# Substitutions in a minibinder against a HipA family toxin

The target is a type II toxin-antitoxin system HipA family toxin from Caudoviricetes.

Target sequence: MLEHNWKYERYKDEYLGKSHKFLENELNYYTKKLDKLQHKLEINRKNMTYINKYFNRMSERKYLWKINAIEEILNEYNSKYKLGSVL

Starting binder sequence: MSAMERFLIALLEDEELMSLLSEKSRKSLRRGADYYLTRYLAKGIVLTPEEKEDVFYQILLAIMEGTKDYDRKVKIFNRVHKLFKKYVGR

Predicted structure:
Amino acid sequence: MLEHNWKYERYKDEYLGKSHKFLENELNYYTKKLDKLQHKLEINRKNMTYINKYFNRMSERKYLWKINAIEEILNEYNSKYKLGSVL
Amino acid sequence: MSAMERFLIALLEDEELMSLLSEKSRKSLRRGADYYLTRYLAKGIVLTPEEKEDVFYQILLAIMEGTKDYDRKVKIFNRVHKLFKKYVGR
């Protein structure tokens, strides 16, 4: 992934300021979507049209970048509230 | 001028692609292309083939967001992919 990924940065901006609970729900949602998509890609590899391969890979990138953005924000939340971990 | 720069400029100048896009999608395309043209490519930063493919997918995501019509998505994809193959190669 590019060090400065434009879509990733936009997803981070959309998720900033969201509650911890909202982000956990979104993380679960996109993790499930990614798992289902990766399974679909694995079992339908030979039966998928050329264009649908690209559309599915596009969706895979979207879900992964959203997941990574959410995880980064949740890690920042956790770091702010762990007084003992500073030392 | 690099192959990736030629691709992004060709996207911005392609009348057929622009006719397929909503005004919102045209704005997204300009912002996404400008992001890479100004911050990376004009500064001589060389992208790996994988990074070039990542930019290709980011452009597609930006301009297809909110489009539900499958046939329109296919037309958009075909146009963008044709230009990517022409200038960047696969």

Every structure and every effect on binding described here is a computed prediction, not a measurement.

## Leucine in place of Tyr57

With leucine in place of Tyr57, in binder helix 4, the variant is a poorer predicted binder than the starting design. The tyrosine lies against target Tyr54, Arg57, Met58 and Arg61, whereas leucine only grazes this patch. The smaller side chain probably cannot cover what the ring does. The starting design remains the running best.

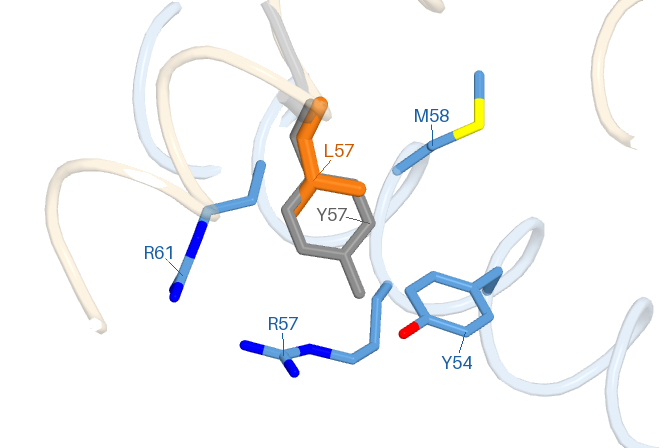
Leucine (orange) in place of binder Tyr57 (gray), with target Tyr54, Arg57, Met58 and Arg61 in blue. Throughout, dashed lines are the polar contacts of just the one model drawn; some don't hold up in repeat predictions, and the text doesn't count them.

## Valine in place of Tyr57

Valine in place of binder Tyr57 also gives a poorer predicted binder. It meets target Met58, Arg61 and Trp65 but gives up target Tyr54 and Arg57. Binder Glu53 picks up those two through polar contacts, apparently without compensating. Both aliphatic replacements suggest that the position needs the reach of a ring.

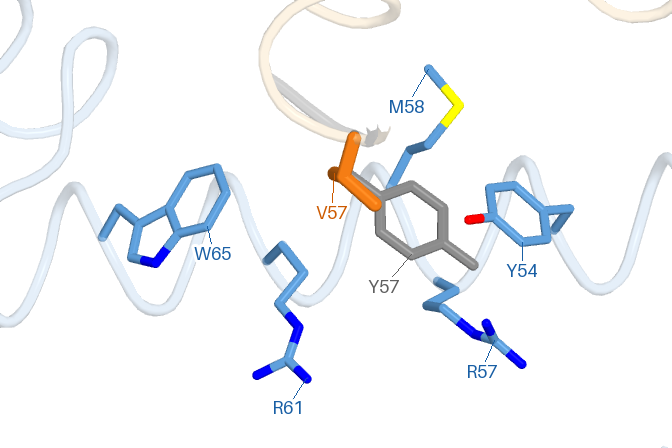
Valine in place of binder Tyr57, with target Tyr54, Arg57, Met58, Arg61 and Trp65.

## Tyrosine in place of Phe77

Tyrosine in place of Phe77, in binder helix 5, makes a much poorer predicted binder. Either ring rests against target Ile51, Tyr54 and Phe55, but binder His81 now loses target Tyr50, and binder Phe56 loses target Tyr54. The added hydroxyl may fit this nonpolar patch badly and unsettle its neighbors.

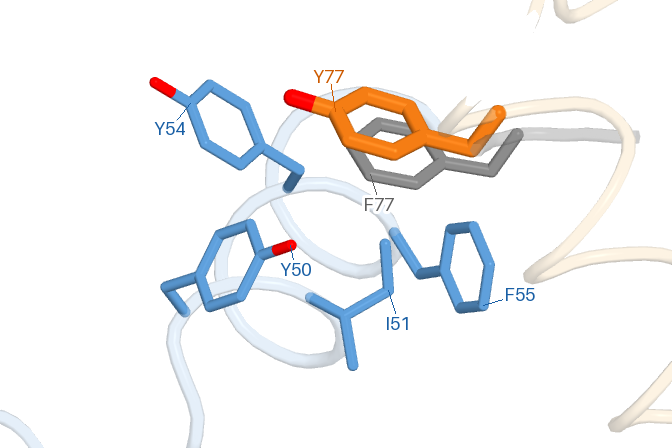
Tyrosine in place of binder Phe77, with target Tyr50, Ile51, Tyr54 and Phe55.

## Glutamine in place of Leu61

The variant with glutamine in place of Leu61, in binder helix 4, is a much poorer predicted binder. Leucine sits among target Met58, Lys62 and Trp65. Glutamine gains a hydrogen bond to target Lys7 but leaves the methionine, which suggests that hydrophobic packing matters more here than an extra polar contact.

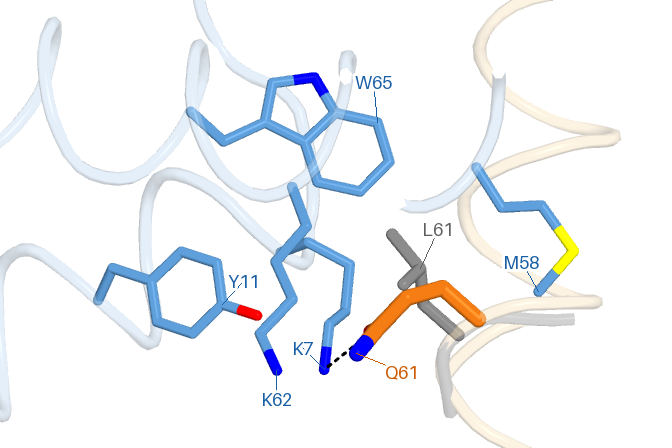
Glutamine in place of binder Leu61, with target Lys7, Met58, Lys62 and Trp65.

## Arginine in place of Asn78

Arginine in place of Asn78, in binder helix 5, yields a comparable predicted binder and is not kept. Both side chains only brush target Ile51, so the position seems too peripheral for the added length and charge to matter.

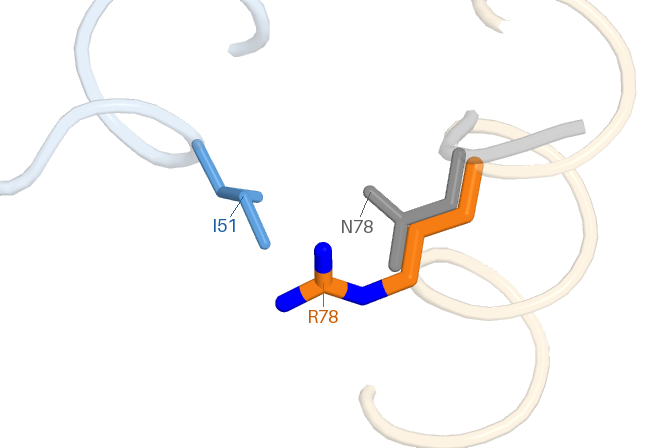
Arginine in place of binder Asn78, with target Ile51.

## Tryptophan in place of Leu61, tyrosine in place of Phe77

Combining tryptophan in place of binder Leu61 with tyrosine in place of binder Phe77 gives a much poorer predicted binder. The modelled complex is too uncertain for its contacts to be read. The tyrosine was already very costly alone, so the tryptophan's share is unknown.

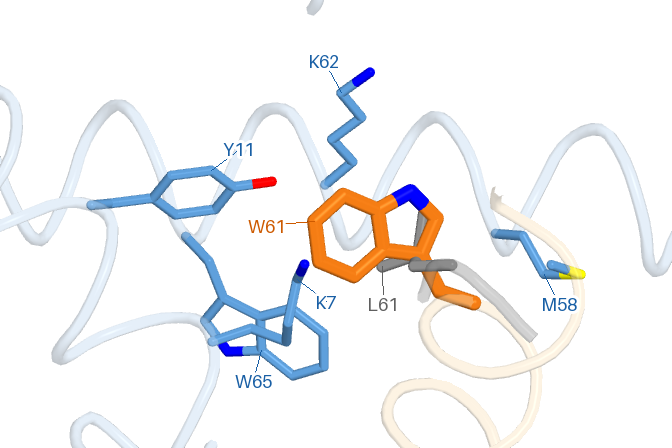
Tryptophan in place of binder Leu61, with target Met58, Lys62 and Trp65.

## Tyrosines in place of Glu51 and Val74

With tyrosines in place of Glu51 and Val74, in binder helices 4 and 5, the variant is a similar predicted binder. Binder position 51 trades contact with target Leu2 for packing and a backbone hydrogen bond at target His4. Position 74 keeps target Ile51 but loses target Phe55. Gains and losses may cancel, and neither substitution is carried forward.

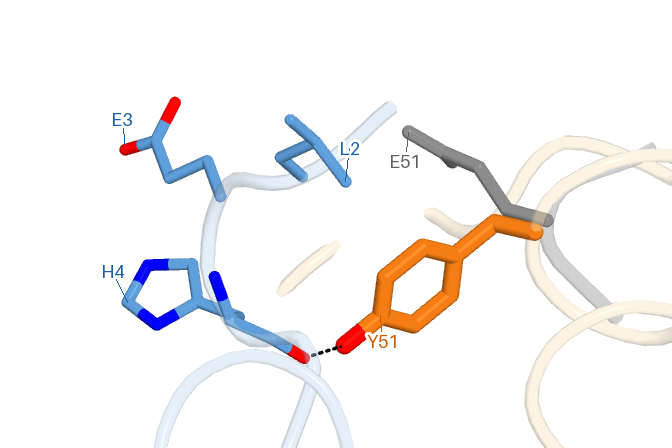
Tyrosine in place of binder Glu51, with target Leu2, Glu3 and His4.

## Lysine in place of Met64, tryptophan in place of His81

Lysine in place of Met64 and tryptophan in place of His81, in binder helices 4 and 5, make a poorer predicted binder. Lysine retains methionine's contact with target Met58 but not with target Phe55. Tryptophan still lies against target Tyr50 and Tyr54, yet lacks histidine's hydrogen bond to the latter. Either that loss or a charge beside nonpolar residues could be responsible.

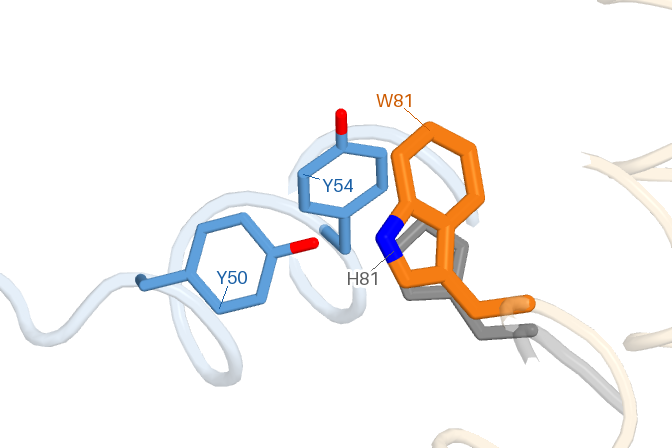
Tryptophan in place of binder His81, with target Tyr50 and Tyr54.

## Arginine in place of Tyr35, valine in place of Tyr57

Arginine in place of Tyr35, in binder helix 3, together with valine in place of binder Tyr57, produces a poorer predicted binder. Arginine stays against target Trp6 but loses tyrosine's packing and backbone hydrogen bond at target His4. Valine again misses target Arg57. Since valine was unfavorable alone, the arginine's effect remains unclear.

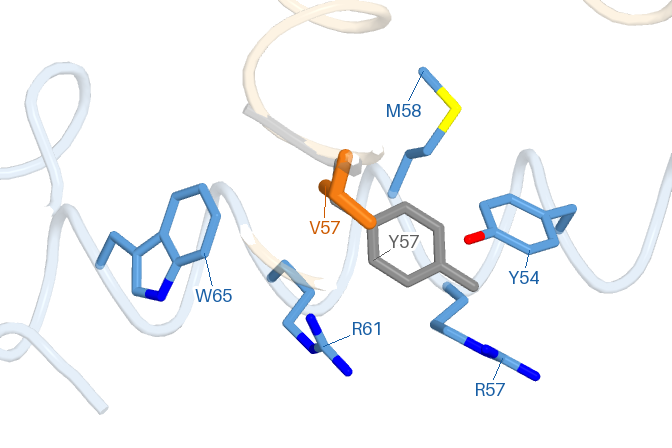
Valine in place of binder Tyr57, with target Tyr54, Arg57, Met58, Arg61 and Trp65.

## Tyrosine in place of Leu61

Tyrosine in place of binder Leu61 results in a much poorer predicted binder. The ring keeps target Met58 and Lys62 and reaches target Lys7, but loses target Trp65. Like glutamine, it covers only part of the hydrophobic surface that leucine spans, so shape probably counts for more than bulk.

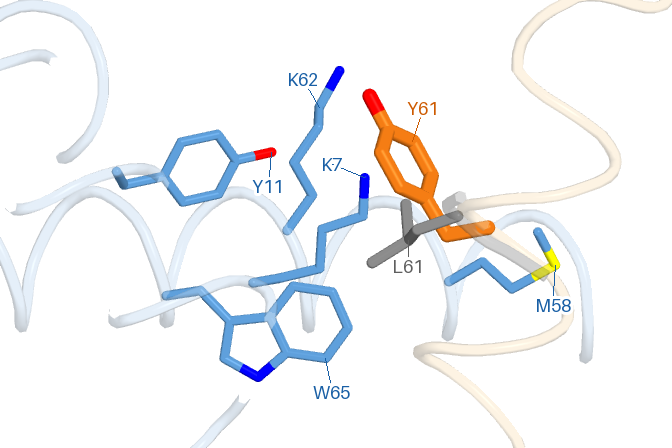
Tyrosine in place of binder Leu61, with target Lys7, Met58, Lys62 and Trp65.

## Glutamate in place of Phe56

Glutamate in place of Phe56, in binder helix 4, gives a better predicted binder and becomes the running best. Where phenylalanine leaned on target Tyr54, glutamate forms a hydrogen bond to it; a carboxylate is a good acceptor for a tyrosine hydroxyl.

Elsewhere, binder Tyr35 and Arg39 gain a hydrogen bond and a salt bridge, respectively, to target Glu9. Binder Glu65 loses its salt bridge to target Lys7, and some packing on target Phe55 and Met58 disappears. The benefit may therefore reflect a wider adjustment as well as the local bond.

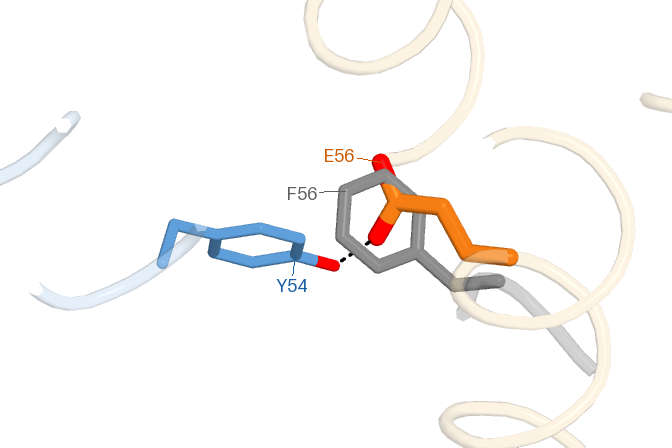
Glutamate in place of binder Phe56, with target Tyr54.

## Aspartate in place of Glu51, leucine in place of Glu56

With aspartate in place of binder Glu51 and leucine in place of binder Glu56, the variant is a much poorer predicted binder than the new running best. Position 51 shifts from target His4 to target Leu2, while leucine scarcely reaches target Tyr54. The lost hydrogen bond to that tyrosine is a plausible cause, although the aspartate may contribute.

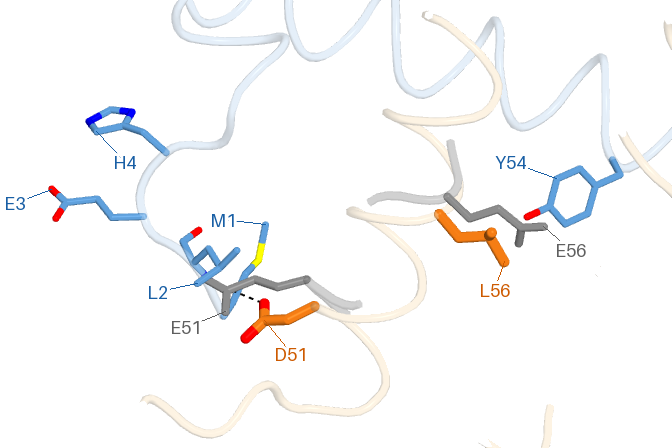
Aspartate and leucine in place of binder Glu51 and Glu56, with target Leu2, Glu3, His4 and Tyr54.

## Arginine in place of Lys73

Arginine in place of Lys73, in binder helix 5, makes an about equally good predicted binder and is not kept. Both long, positively charged side chains lie against target Phe55 and appear interchangeable.

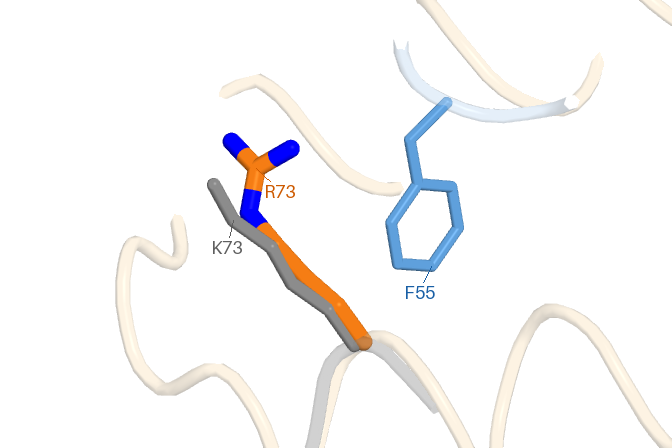
Arginine in place of binder Lys73, with target Phe55.

## Lysine in place of Glu56, tryptophan in place of Met64

Pairing lysine in place of binder Glu56 with tryptophan in place of binder Met64 yields a much poorer predicted binder. Lysine reverses the charge and loses the hydrogen bond to target Tyr54. Tryptophan touches target Phe55 and Met58, where methionine in the running best reaches only the former. The contacts cast suspicion on lysine, but a cost from tryptophan's bulk cannot be excluded.

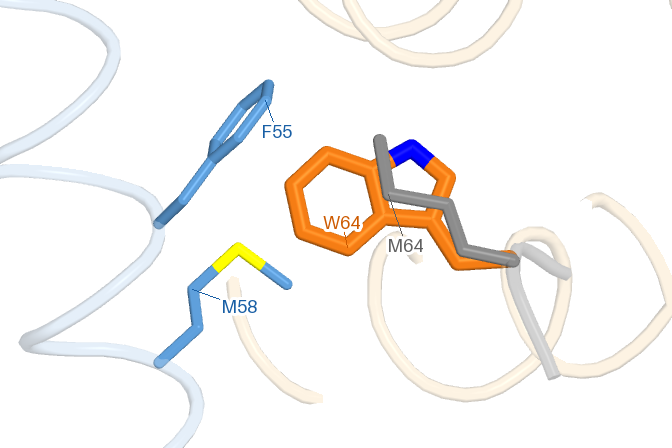
Tryptophan in place of binder Met64, with target Phe55 and Met58.

## Leucine in place of Arg39, phenylalanine in place of Leu61

Leucine in place of Arg39, in binder helix 3, and phenylalanine in place of binder Leu61 give a poorer predicted binder. Position 39 exchanges its salt bridge to target Glu9 for contact with target His4. Phenylalanine, like tyrosine before it, keeps target Met58 and Lys62 but misses target Trp65. Either loss could explain the result.

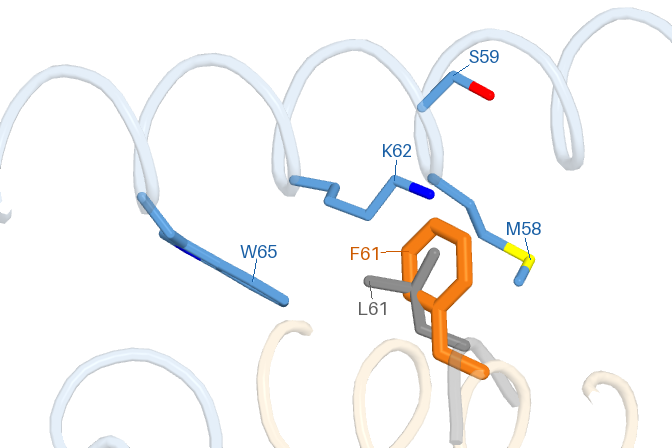
Phenylalanine in place of binder Leu61, with target Met58, Lys62 and Trp65.

## Valine in place of Ile45, tyrosine in place of Ala62

The variant with valine in place of Ile45, in a binder loop, and tyrosine in place of Ala62, in binder helix 4, is a much poorer predicted binder. Valine does not hold isoleucine's contact with target His4. Tyrosine keeps alanine's contact with target Trp6 and extends to target Arg10, while binder Tyr36 also loses target His4. The large ring may crowd this region, though the two substitutions cannot be separated.

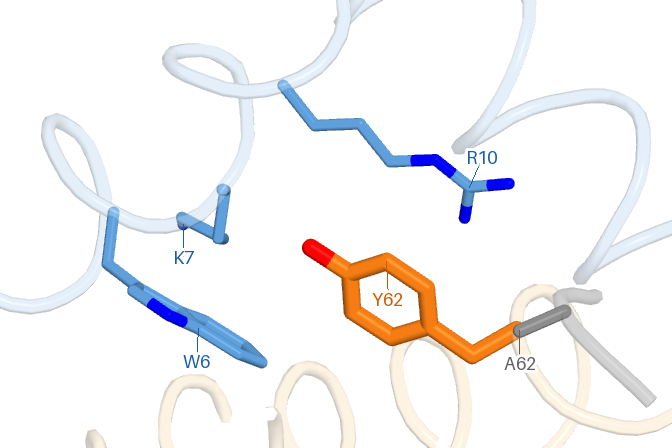
Tyrosine in place of binder Ala62, with target Trp6, Lys7 and Arg10.

## Asparagine in place of Asp54

Asparagine in place of Asp54, in binder helix 4, gives a comparable predicted binder and is not carried forward. A salt bridge to target Arg61 becomes a hydrogen bond, and contact with target Trp65 persists. A neutral polar partner seems sufficient here.

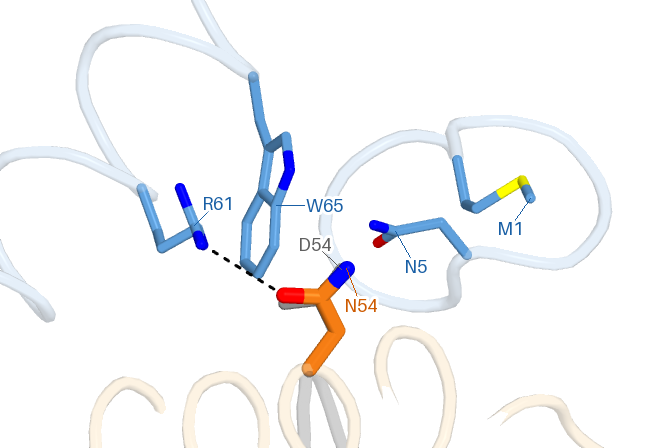
Asparagine in place of binder Asp54, with target Arg61 and Trp65.

## Valine in place of Tyr40, phenylalanine in place of Met64

Valine in place of Tyr40, in binder helix 3, and phenylalanine in place of binder Met64 make a better predicted binder, and both enter the running best. Valine settles against target His4, whereas the tyrosine had no lasting target contact in the previous running best. Phenylalanine keeps target Phe55 and adds target Met58, while binder Glu50 and Glu65 gain salt bridges to target Arg61 and Lys7, respectively.

Better nonpolar fit is a plausible reason, but neither substitution can be credited alone. Tryptophan at binder position 64 reached the same residues in a variant that fared much worse, so those contacts guarantee no gain.

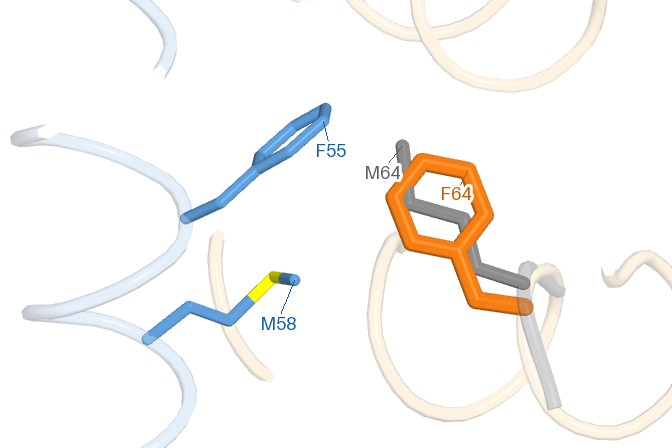
Phenylalanine in place of binder Met64, with target Phe55 and Met58.

## The final design

The best design overall carries valine in place of Tyr40, glutamate in place of Phe56 and phenylalanine in place of Met64. It is a much better predicted binder than the starting design, and its interface is modelled with confidence.

Final binder sequence: MSAMERFLIALLEDEELMSLLSEKSRKSLRRGADYYLTRVLAKGIVLTPEEKEDVEYQILLAIFEGTKDYDRKVKIFNRVHKLFKKYVGR

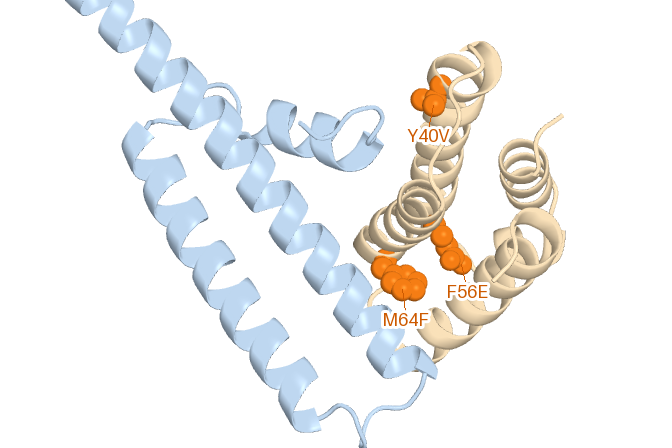
The whole final complex, with the target pale blue, the binder pale orange and side chains that differ from the start as orange spheres.

## What this target wants from a binder

The predictions favor closely fitted nonpolar side chains along the target's helical surface from Tyr50 to Trp65. Single substitutions make the clearest case for binder Tyr57, Leu61 and Phe77: a broad ring, a branched aliphatic chain and a ring without a hydroxyl. They also favor glutamate at binder position 56, probably as a hydrogen bond acceptor for target Tyr54. Binder Val40 and Phe64 are favored as a pair.

Near the target's N-terminus, binder Tyr36 and Gln58 form hydrogen bonds to the backbone, and binder Tyr35 and Arg39 engage target Glu9, although no variant tests these individually. Binder positions 54, 73 and 78 tolerate the polar replacements tried.

The predictions argue against smaller aliphatic residues at binder position 57, polar or aromatic residues at 61 and tyrosine at 77. On the weaker evidence of paired substitutions, they also discourage leucine or lysine at 56, lysine at 64 and a large ring in place of Ala62.